Designing a minibinder for a Helicobacter mustelae rhodanese-like domain-containing protein

How does a small helical protein grip a surface where greasy side chains lie among charged and polar ones? It must cover the former while leaving the latter water or a suitable partner. Here a 93-residue minibinder meets that problem on a rhodanese-like domain-containing protein from Helicobacter mustelae. All structures and binding outcomes below are computed, not measured.

Target sequence: MQVKALSPSEFVFKISSLMVIDTRNRVSFLSRHIKDSLNLQNYNLILNILDKNKIFKPVCFVCFSSRNAKKAAYQFVSLNPSYQHAYTYYLESSIMELDGLVEFVEFHSTNDFSSTISPIPPPPYLCHLSNQTTESNRPH

Starting binder: MKIKEFMKEQIEEIKKLAKKMSEEMKDELKSFLPPLRRGLKFYKKGKMSKKEIVKFLKLLVKEFEKNIKGAPEKEKKMVKELMKRFKKFLKEQ

A model of the two together, with the target as the first chain:
Amino acid sequence: MQVKALSPSEFVFKISSLMVIDTRNRVSFLSRHIKDSLNLQNYNLILNILDKNKIFKPVCFVCFSSRNAKKAAYQFVSLNPSYQHAYTYYLESSIMELDGLVEFVEFHSTNDFSSTISPIPPPPYLCHLSNQTTESNRPH
Amino acid sequence: MKIKEFMKEQIEEIKKLAKKMSEEMKDELKSFLPPLRRGLKFYKKGKMSKKEIVKFLKLLVKEFEKNIKGAPEKEKKMVKELMKRFKKFLKEQ
């Protein structure tokens, strides 16, 4: 099981074959996100959600920064050692670099507050992970 | 004050506050600017009602307070003052 970086152009080329996981905070997701992406931060649950919804695509993590997306990808593979049949990807840029390159959705109506996606809040210390080496296997 | 004016002021305050922060907290503060700008745009265009934008701003405060719990106390205090201004304004709506 390996983690691979995708440049913006590689991401655009592969997007139809990926399940995009957006690890940003909920308000950033609600305001604007890649069409059909999931707002998930609990990486133990991703495989269960994919299985339940019959999604057989490799995952690709996106975030505000490549650093955060990379951390999410490595945390995911660390927590799912039996997931060996596909690469896990992350976007090697900010999600903002995709503006104009892929389809985004802005503000779903009131339905966003009763979302079918089960967003899990980030851990309280997520913004301070640079000083917590024991947290290297959790997302940023 | 009107929601539009309040949001414009807070966008500028967040930009100023971010310049005074550590790199990690700067990134965290700046991460809220795009959703704020987009919310303001939608509200000005009539694509969000007053009730919807108030709910959005309340969620923003809640999300940001969760993300700063582990921050250094000095930086956390400055952000809490910003969030108090949000809460006071939203209570009056």
């Amino acid at each position: 099981m390996q983690v691979k970086a995708l440049s913006p152009s590689e991401f655009v080329f592969k997007i139809s074959s990926l399940m995009v996981i957006d690890t940003r905070n909920r308000v950033s997701f609600l305001s604007r996100h890649i069409k059909d992406s999931l707002n998930l931060q609990n990486y133990n649950l991703i495989l269960n959600i994919l299985d339940k919804n019959k999604i057989f695509k490799p995952v690709c993590f996106v975030c505000f920064s490549s650093r955060n997306a990379k951390k999410a990808a490595y945390q995911f593979v660390s927590l799912n050692p039996s997931y060996q049949h596909a690469y896990t990807y992350y976007l090697e840029s900010s999600i903002m670099e995709l503006d104009g390159l892929v389809e985004f959705v802005e503000f779903h109506s009131t339905n966003d507050f009763s979302s079918t996606i089960s967003p899990i809040p980030p851990p309280p210390y997520l913004c301070h992970l640079s000083n917590q080496t024991t947290e290297s296997n959790r997302p940023h | 004050m009107k929601i539009k004016e309040f949001m414009k002021e807070q966008i500028e305050e967040i930009k100023k506050l971010a310049k005074k922060m550590s790199e990690e907290m700067k990134d965290e503060l700046k991460s809220f600017l795009p959703p704020l700008r987009r919310g303001l745009k939608f509200y000005k265009k009539g694509k969000m009602s007053k009730k919807e934008i108030v709910k959005f701003l309340k969620l923003l405060v809640k999300e940001f307070e969760k993300n700063i719990k582990g921050a250094p106390e000095k930086e956390k205090k400055m952000v809490k003052e910003l969030m108090k201004r949000f809460k006071k304004f939203l209570k009056e709506q």

Each mutant is made from and compared with the incumbent, the best design so far. Substituted residues are always the binder's, and the partners they touch are the target's.

Does predicted binding rise after S31Y, F42M and A71G? In helix 2, binder Ser31 makes a backbone hydrogen bond with Ser28 and touches Phe64, while Phe42 rests against Glu106 and Phe107. Loop residue Ala71 has no steady partner.

Result: No, it falls sharply, and no reliable binding pose emerges. Tyrosine may be too bulky for the serine's place, though no substitution is tested alone here.

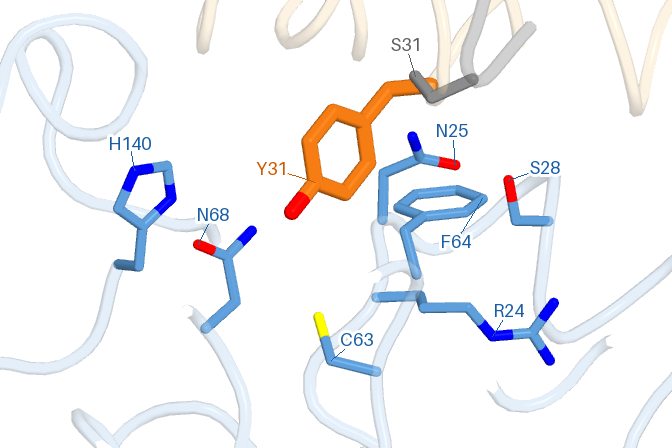
S31Y overlaid on the earlier pose, with the old side chain gray, the new one orange and target residues, including Ser28 and Phe64, blue. The close-ups each come from a single predicted structure, whose polar contacts are dashed; only those that persist from model to model count as bonds in the text.

Do E63L, N67L and I68E, all in helix 3, reduce predicted affinity? Glu63 lies against Arg26, Asn67 grazes Asn25 and His128, and Ile68 makes no lasting contact.

Result: Yes, greatly, leaving the pose uncertain. Lost polar groups at the interface, or a new charge that unsettles the fold, could be responsible.

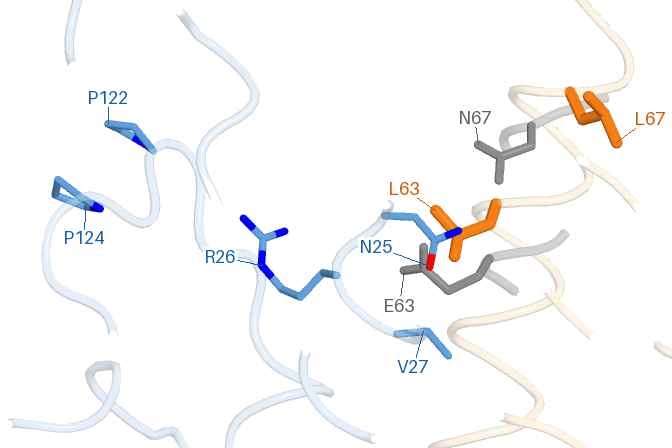
E63L and N67L with target Asn25, Arg26 and Val27.

True or false: E28I, F32Q and P35V weaken modelled binding? In helix 2, Phe32 touches Asn25 and Val27, Pro35 touches Val27 and Ser28, and Glu28 lacks a regular partner.

Result: True, it becomes far weaker, with no dependable pose. Disturbing the nonpolar cover over target Val27 is a plausible cause.

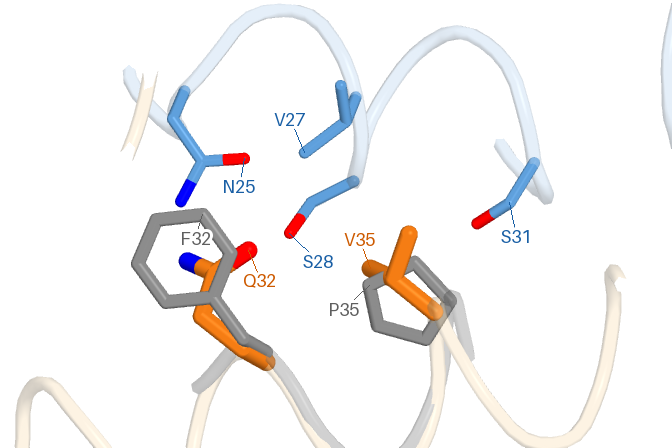
P35V and F32Q overlaid near target Asn25, Val27 and Ser28.

Does computed binding rise after P34I, F42H and A71V? Pro34, in helix 2, sits against Met96, Phe42 meets Glu106 and Phe107, and Ala71 has no stable contact.

Result: No, it drops steeply, and the binder cannot be placed reliably. Two packing residues change together, so either could matter.

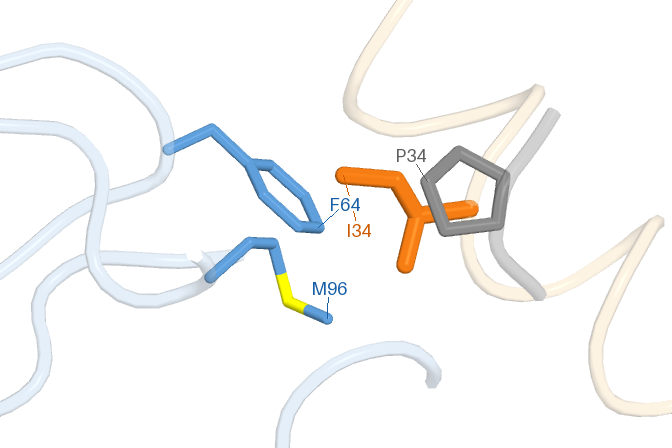
P34I with target Phe64 and Met96.

Does P35F alone reduce expected affinity? The proline nestles against target Val27 and Ser28.

Result: Yes, by a wide margin, and no convincing pose remains. This spot probably suits proline's compact ring or backbone shape better than a large aromatic group.

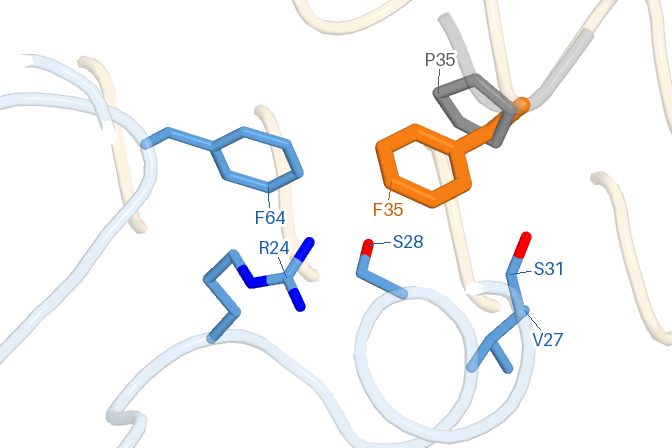
P35F with target Val27, Ser28 and Ser31.

True or false: M25Y, S31D and P34I in helix 2 weaken predicted binding? Met25 has no steady partner, binder Ser31 meets Ser28 and Phe64, and Pro34 meets Met96.

Result: True, it weakens, and the pose is unresolved. Burying aspartate's charge beside target Phe64 may be costly, but the other substitutions could contribute.

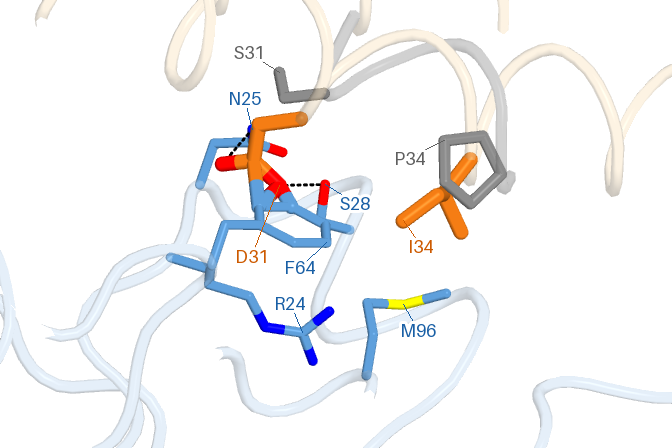
S31D and P34I with target Ser28, Phe64 and Met96.

Does modelled binding rise after G39L, F42L and K66A? Gly39 in helix 2 brushes Phe107, Phe42 leans on Glu106 and Phe107, and Lys66 in helix 3 makes no lasting contact.

Result: No, it falls, without a trustworthy pose. Two leucines may fit around target Phe107 less well than a glycine and a flat ring.

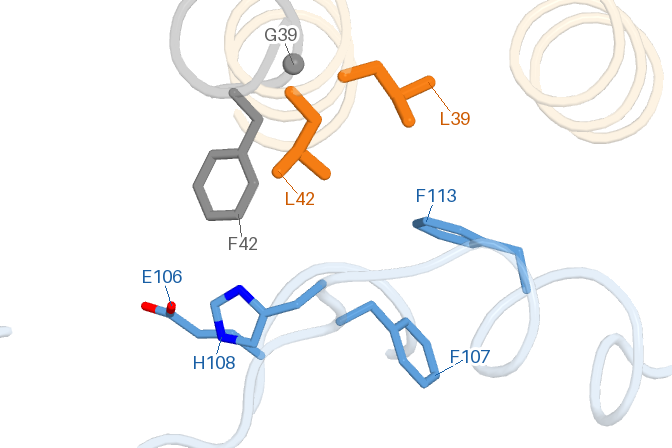
F42L and G39L with target Glu106 and Phe107.

Do E24D, P34I and F42Y reduce computed affinity? Glu24 in helix 2 touches His128 and hydrogen-bonds to Ser130, Pro34 contacts Met96, and Phe42 contacts Glu106 and Phe107.

Result: Yes, severely, and no clear pose emerges. All three mutants containing P34I lose ground, which casts suspicion on it without isolating it.

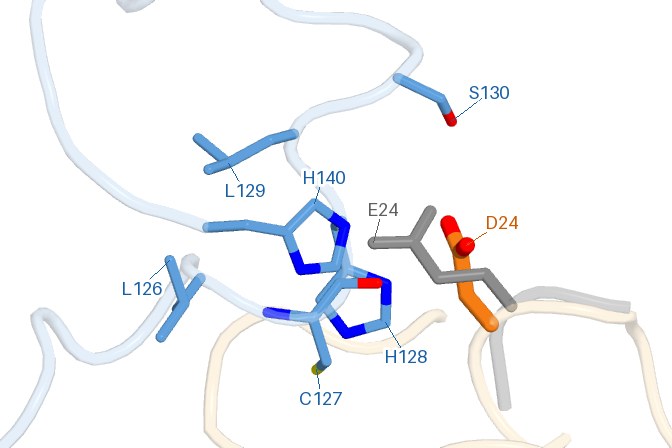
E24D overlaid near target His128 and Ser130.

True or false: M48I, K55R and E63R weaken expected binding? Loop residue Met48 rests on Phe107, while in helix 3 Lys55 skims Phe113 and Glu63 meets Arg26.

Result: True, it becomes much weaker, with the pose in doubt. Repulsion between the new Arg63 and target Arg26 is one possible reason.

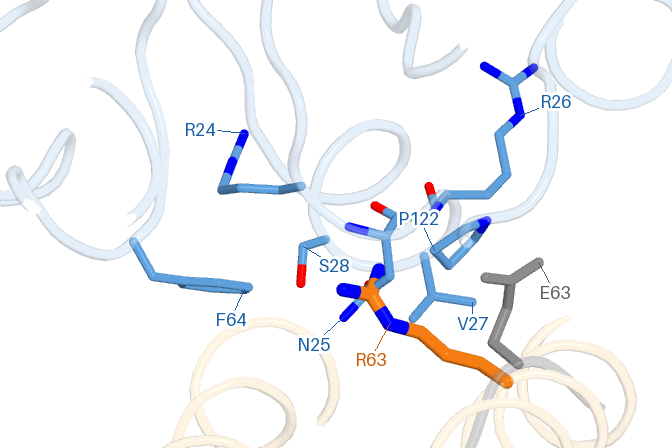
E63R overlaid near target Asn25, Arg26 and Val27.

Does predicted binding rise after F32Y, R38Y and E63Y? Phe32 covers Asn25 and Val27, and Glu63 touches Arg26. Arg38 in helix 2 contacts target Ser31, Phe107 and the like-charged Arg32, and forms a salt bridge with Glu106.

Result: No, it falls a long way, with no reliable placement. An added hydroxyl near target Val27 may be unwelcome, but the three effects cannot be separated.

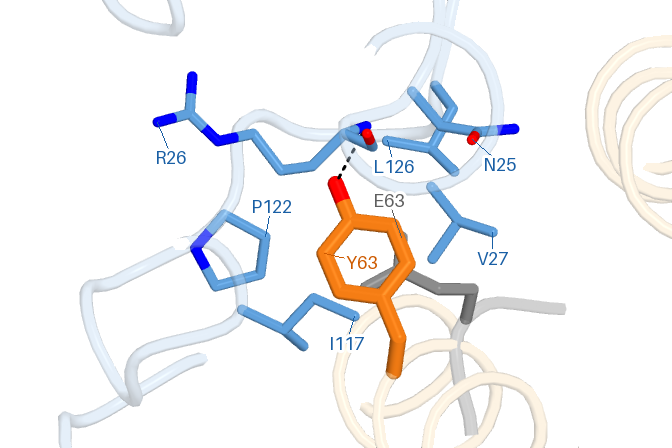
E63Y with target Asn25, Arg26 and Val27.

Do S31F, F56R and K66E reduce modelled affinity? Binder Ser31 engages Ser28 and Phe64, Phe56 in helix 3 presses on Val27 and Phe107, and Lys66 has no regular partner.

Result: Yes, heavily, and the pose is unsettled. Bulk at binder position 31 and a charge within nonpolar packing are both plausible liabilities.

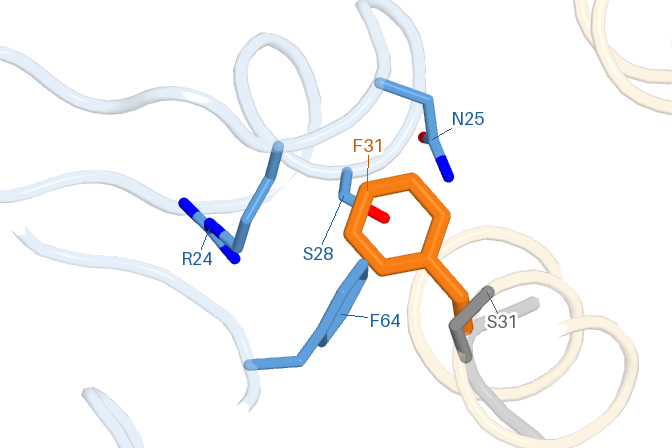
S31F overlaid near target Asn25, Ser28 and Phe64.

True or false: F42Y alone weakens predicted binding? The phenylalanine lies against target Glu106 and Phe107.

Result: False, it strengthens, and this mutant becomes the incumbent. The pose shifts, and Tyr42 keeps the contact with Phe107 while hydrogen-bonding to Glu106. The hydroxyl probably helps by adding a polar link without sacrificing the ring. The earlier loss with F42Y therefore points to E24D, P34I or the combination.

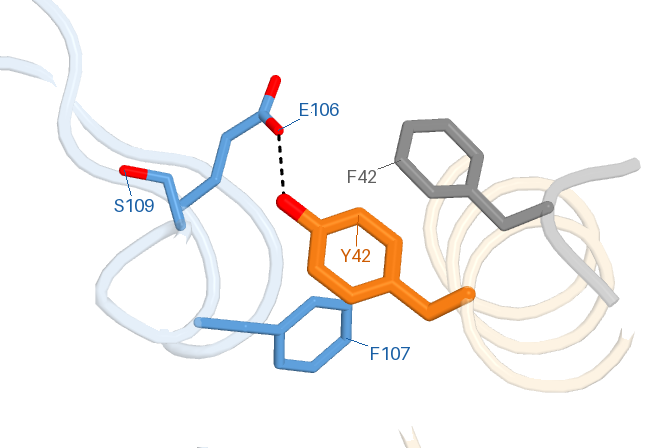
F42Y with target Glu106, Phe107 and Ser109.

Does computed binding rise after E28G, E52T and F56L? Glu28 has no lasting contact, Glu52 in helix 3 now touches Phe113 and Ser114, and Phe56 meets Val27 and Phe107.

Result: No, it plunges, leaving no dependable pose. Glycine may loosen helix 2, and leucine may underfill the ring's space.

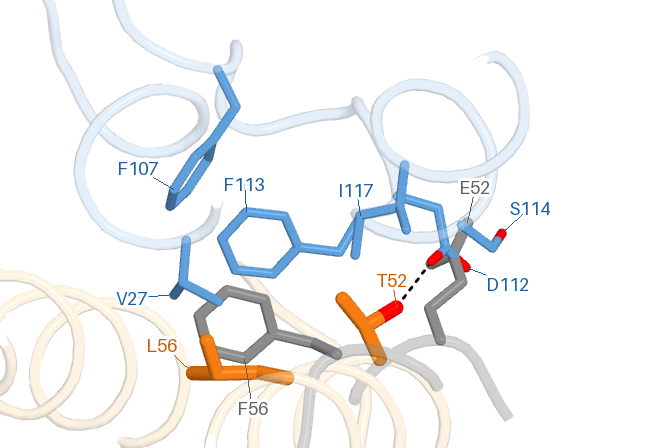
E52T and F56L with target Val27, Phe107, Phe113 and Ser114.

Do K30E, G39I and K87E reduce expected affinity? Lys30 in helix 2 lies on Phe64, Gly39 grazes Phe107, and Lys87 in helix 4 has no steady partner.

Result: No, they raise it, and all three join the incumbent. Glu30 still touches Phe64, while Ile39 and Glu87 make no stable contact. The binder moves, and its Arg38 and Phe56 leave target Phe107. These contacts do not explain the gain.

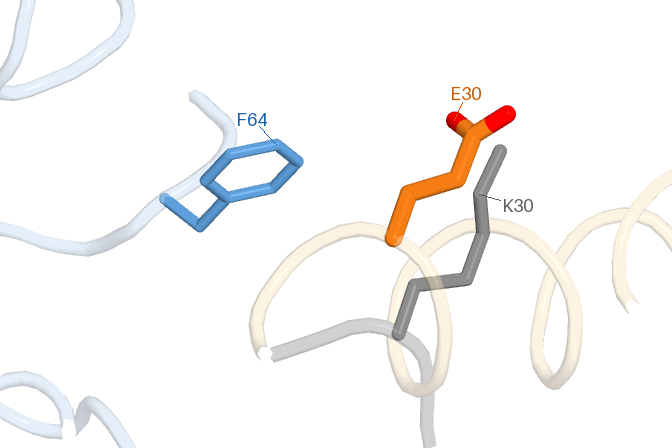
K30E with target Phe64.

True or false: R38Y, K41R and L60M weaken modelled binding? Arg38 touches target Ser31 and Arg32 and pairs with Glu106. Lys41 in helix 2 has no regular contact, and Leu60 in helix 3 now only brushes Val27.

Result: False, it strengthens, and all three are carried forward. In a shifted pose, Tyr38 lies against target Ser31 and Arg32, Met60 settles on Val27, and Arg41 has no steady partner. Tyr42 moves its hydrogen bond from Glu106 to the backbone of target Ser31, a residue Phe56 now touches too. Less repulsion from target Arg32 and closer packing may together outweigh the lost salt bridge.

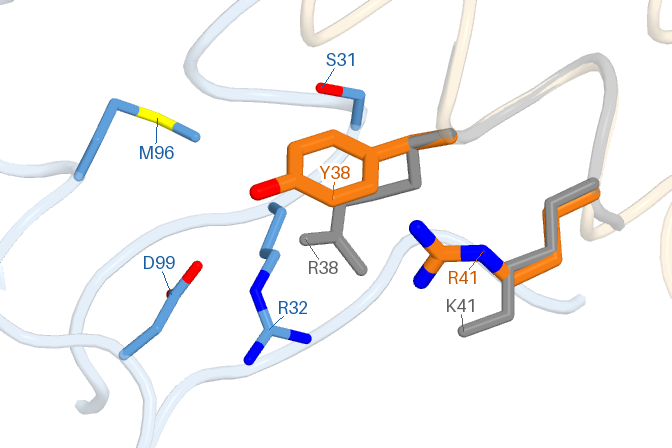
R38Y and K41R near target Ser31 and Arg32, with the old binder laid onto the new pose.

Does predicted binding rise after D27W, E52S and P72L? Asp27 in helix 2 now forms a salt bridge with Arg67, Glu52 skims Ser109, and loop residue Pro72 has no lasting contact.

Result: No, it falls sharply, with no credible pose. Losing the charge pair with target Arg67 is a likely contributor.

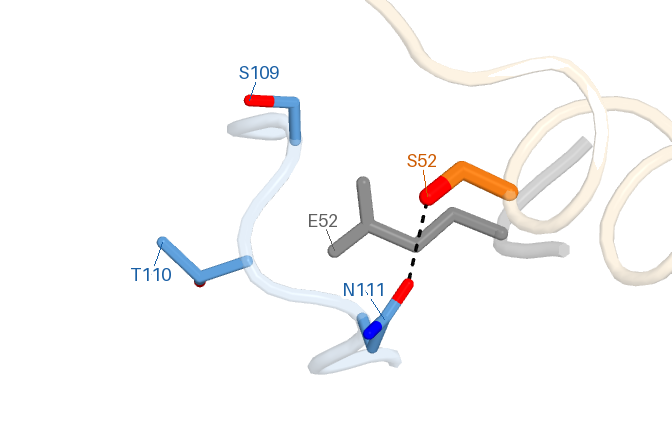
E52S with target Ser109, Thr110 and Asn111.

Do D27A, Y38A and P72M reduce computed affinity? Asp27 pairs with Arg67, Tyr38 covers target Ser31 and Arg32, and Pro72 lacks a partner.

Result: Yes, greatly. None of the new residues holds a steady contact, and the pose shifts. Binder Glu24 loses a salt bridge with Lys71, while Glu30 and Pro34 leave target Phe64. Trimming two contacting side chains seems to loosen their neighbours along helix 2.

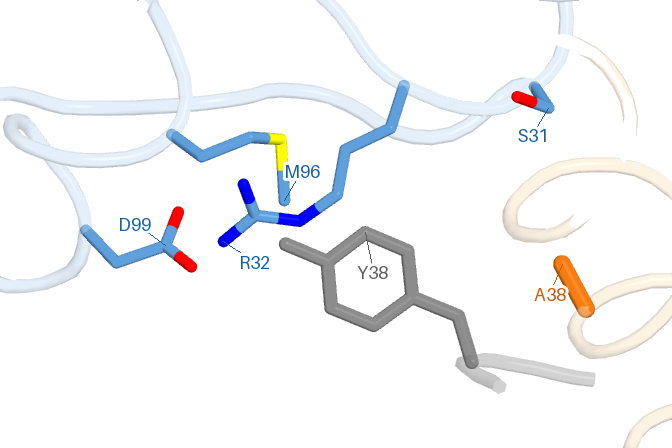
Y38A with target Ser31 and Arg32.

True or false: E52F alone weakens expected binding? The glutamate only just reaches target Ser109.

Result: True, it weakens. Phe52 meets Phe107, and the pose changes. Tyr38 trades target Arg32 for Glu106, and Tyr42 hydrogen-bonds to Glu106 instead of the target Ser31 backbone, losing its packing against that glutamate. The new ring may draw the binder out of a better arrangement.

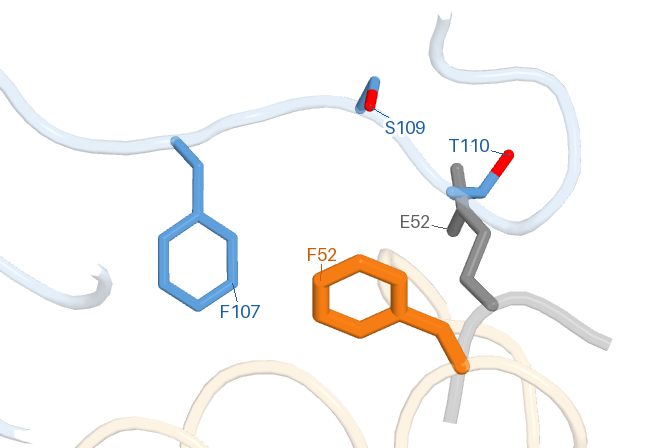
E52F with target Phe107 and Ser109.

Does modelled binding rise after Y38E, L59M and K66I? Tyr38 rests on target Ser31 and Arg32, Leu59 in helix 3 touches Val27, and Lys66 has no stable contact.

Result: No, it drops steeply. In a shifted pose, Met59 reaches Val27, Leu30 and Phe113, but Glu38 scarcely meets target Ser31 and Arg32. An opposite charge may be a poor replacement for the ring's packing, although Y38E is not tested alone.

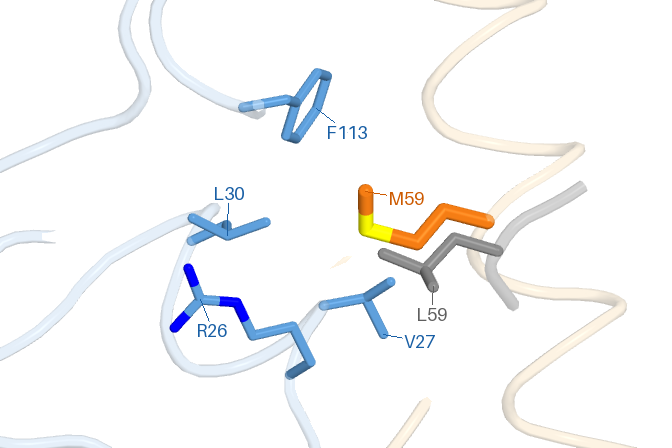
L59M with target Val27, Leu30 and Phe113.

The best design overall carries K30E, R38Y, G39I, K41R, F42Y, L60M and K87E. It is predicted to bind far better than the start, with a confidently modelled interface.

Final binder: MKIKEFMKEQIEEIKKLAKKMSEEMKDELESFLPPLRYILRYYKKGKMSKKEIVKFLKLMVKEFEKNIKGAPEKEKKMVKELMKRFEKFLKEQ

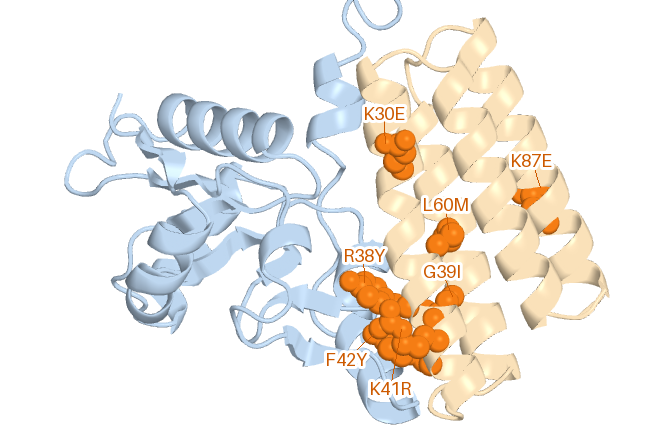
The final complex, with the target pale blue, the binder pale orange and side chains that differ from the start as orange spheres.

What does this target want from a binder? The predictions favor nonpolar cover around target Val27, supplied by binder Phe32, Pro35, Phe56, Leu59 and Met60, with Glu63 alongside at target Arg26. Along helix 2, they favor a small polar Ser31 facing target Asn25 and Ser28, Pro34 against target Phe64 and Met96, and acids at positions 24 and 27 opposite target Lys71 and Arg67. Tyrosines suit binder positions 38 and 42, one lying against target Arg32 and the other combining a hydrogen bond with packing on target Phe107, which binder Met48 also touches.

Only F42Y is a gain shown in isolation, so the other preferences are more tentative. The predictions argue directly against phenylalanine at binder positions 35 and 52 and, less certainly, against bulk or charge at 31, isoleucine at 34, removing the acids at 27 and 63, or giving up the rings at 38 and 56.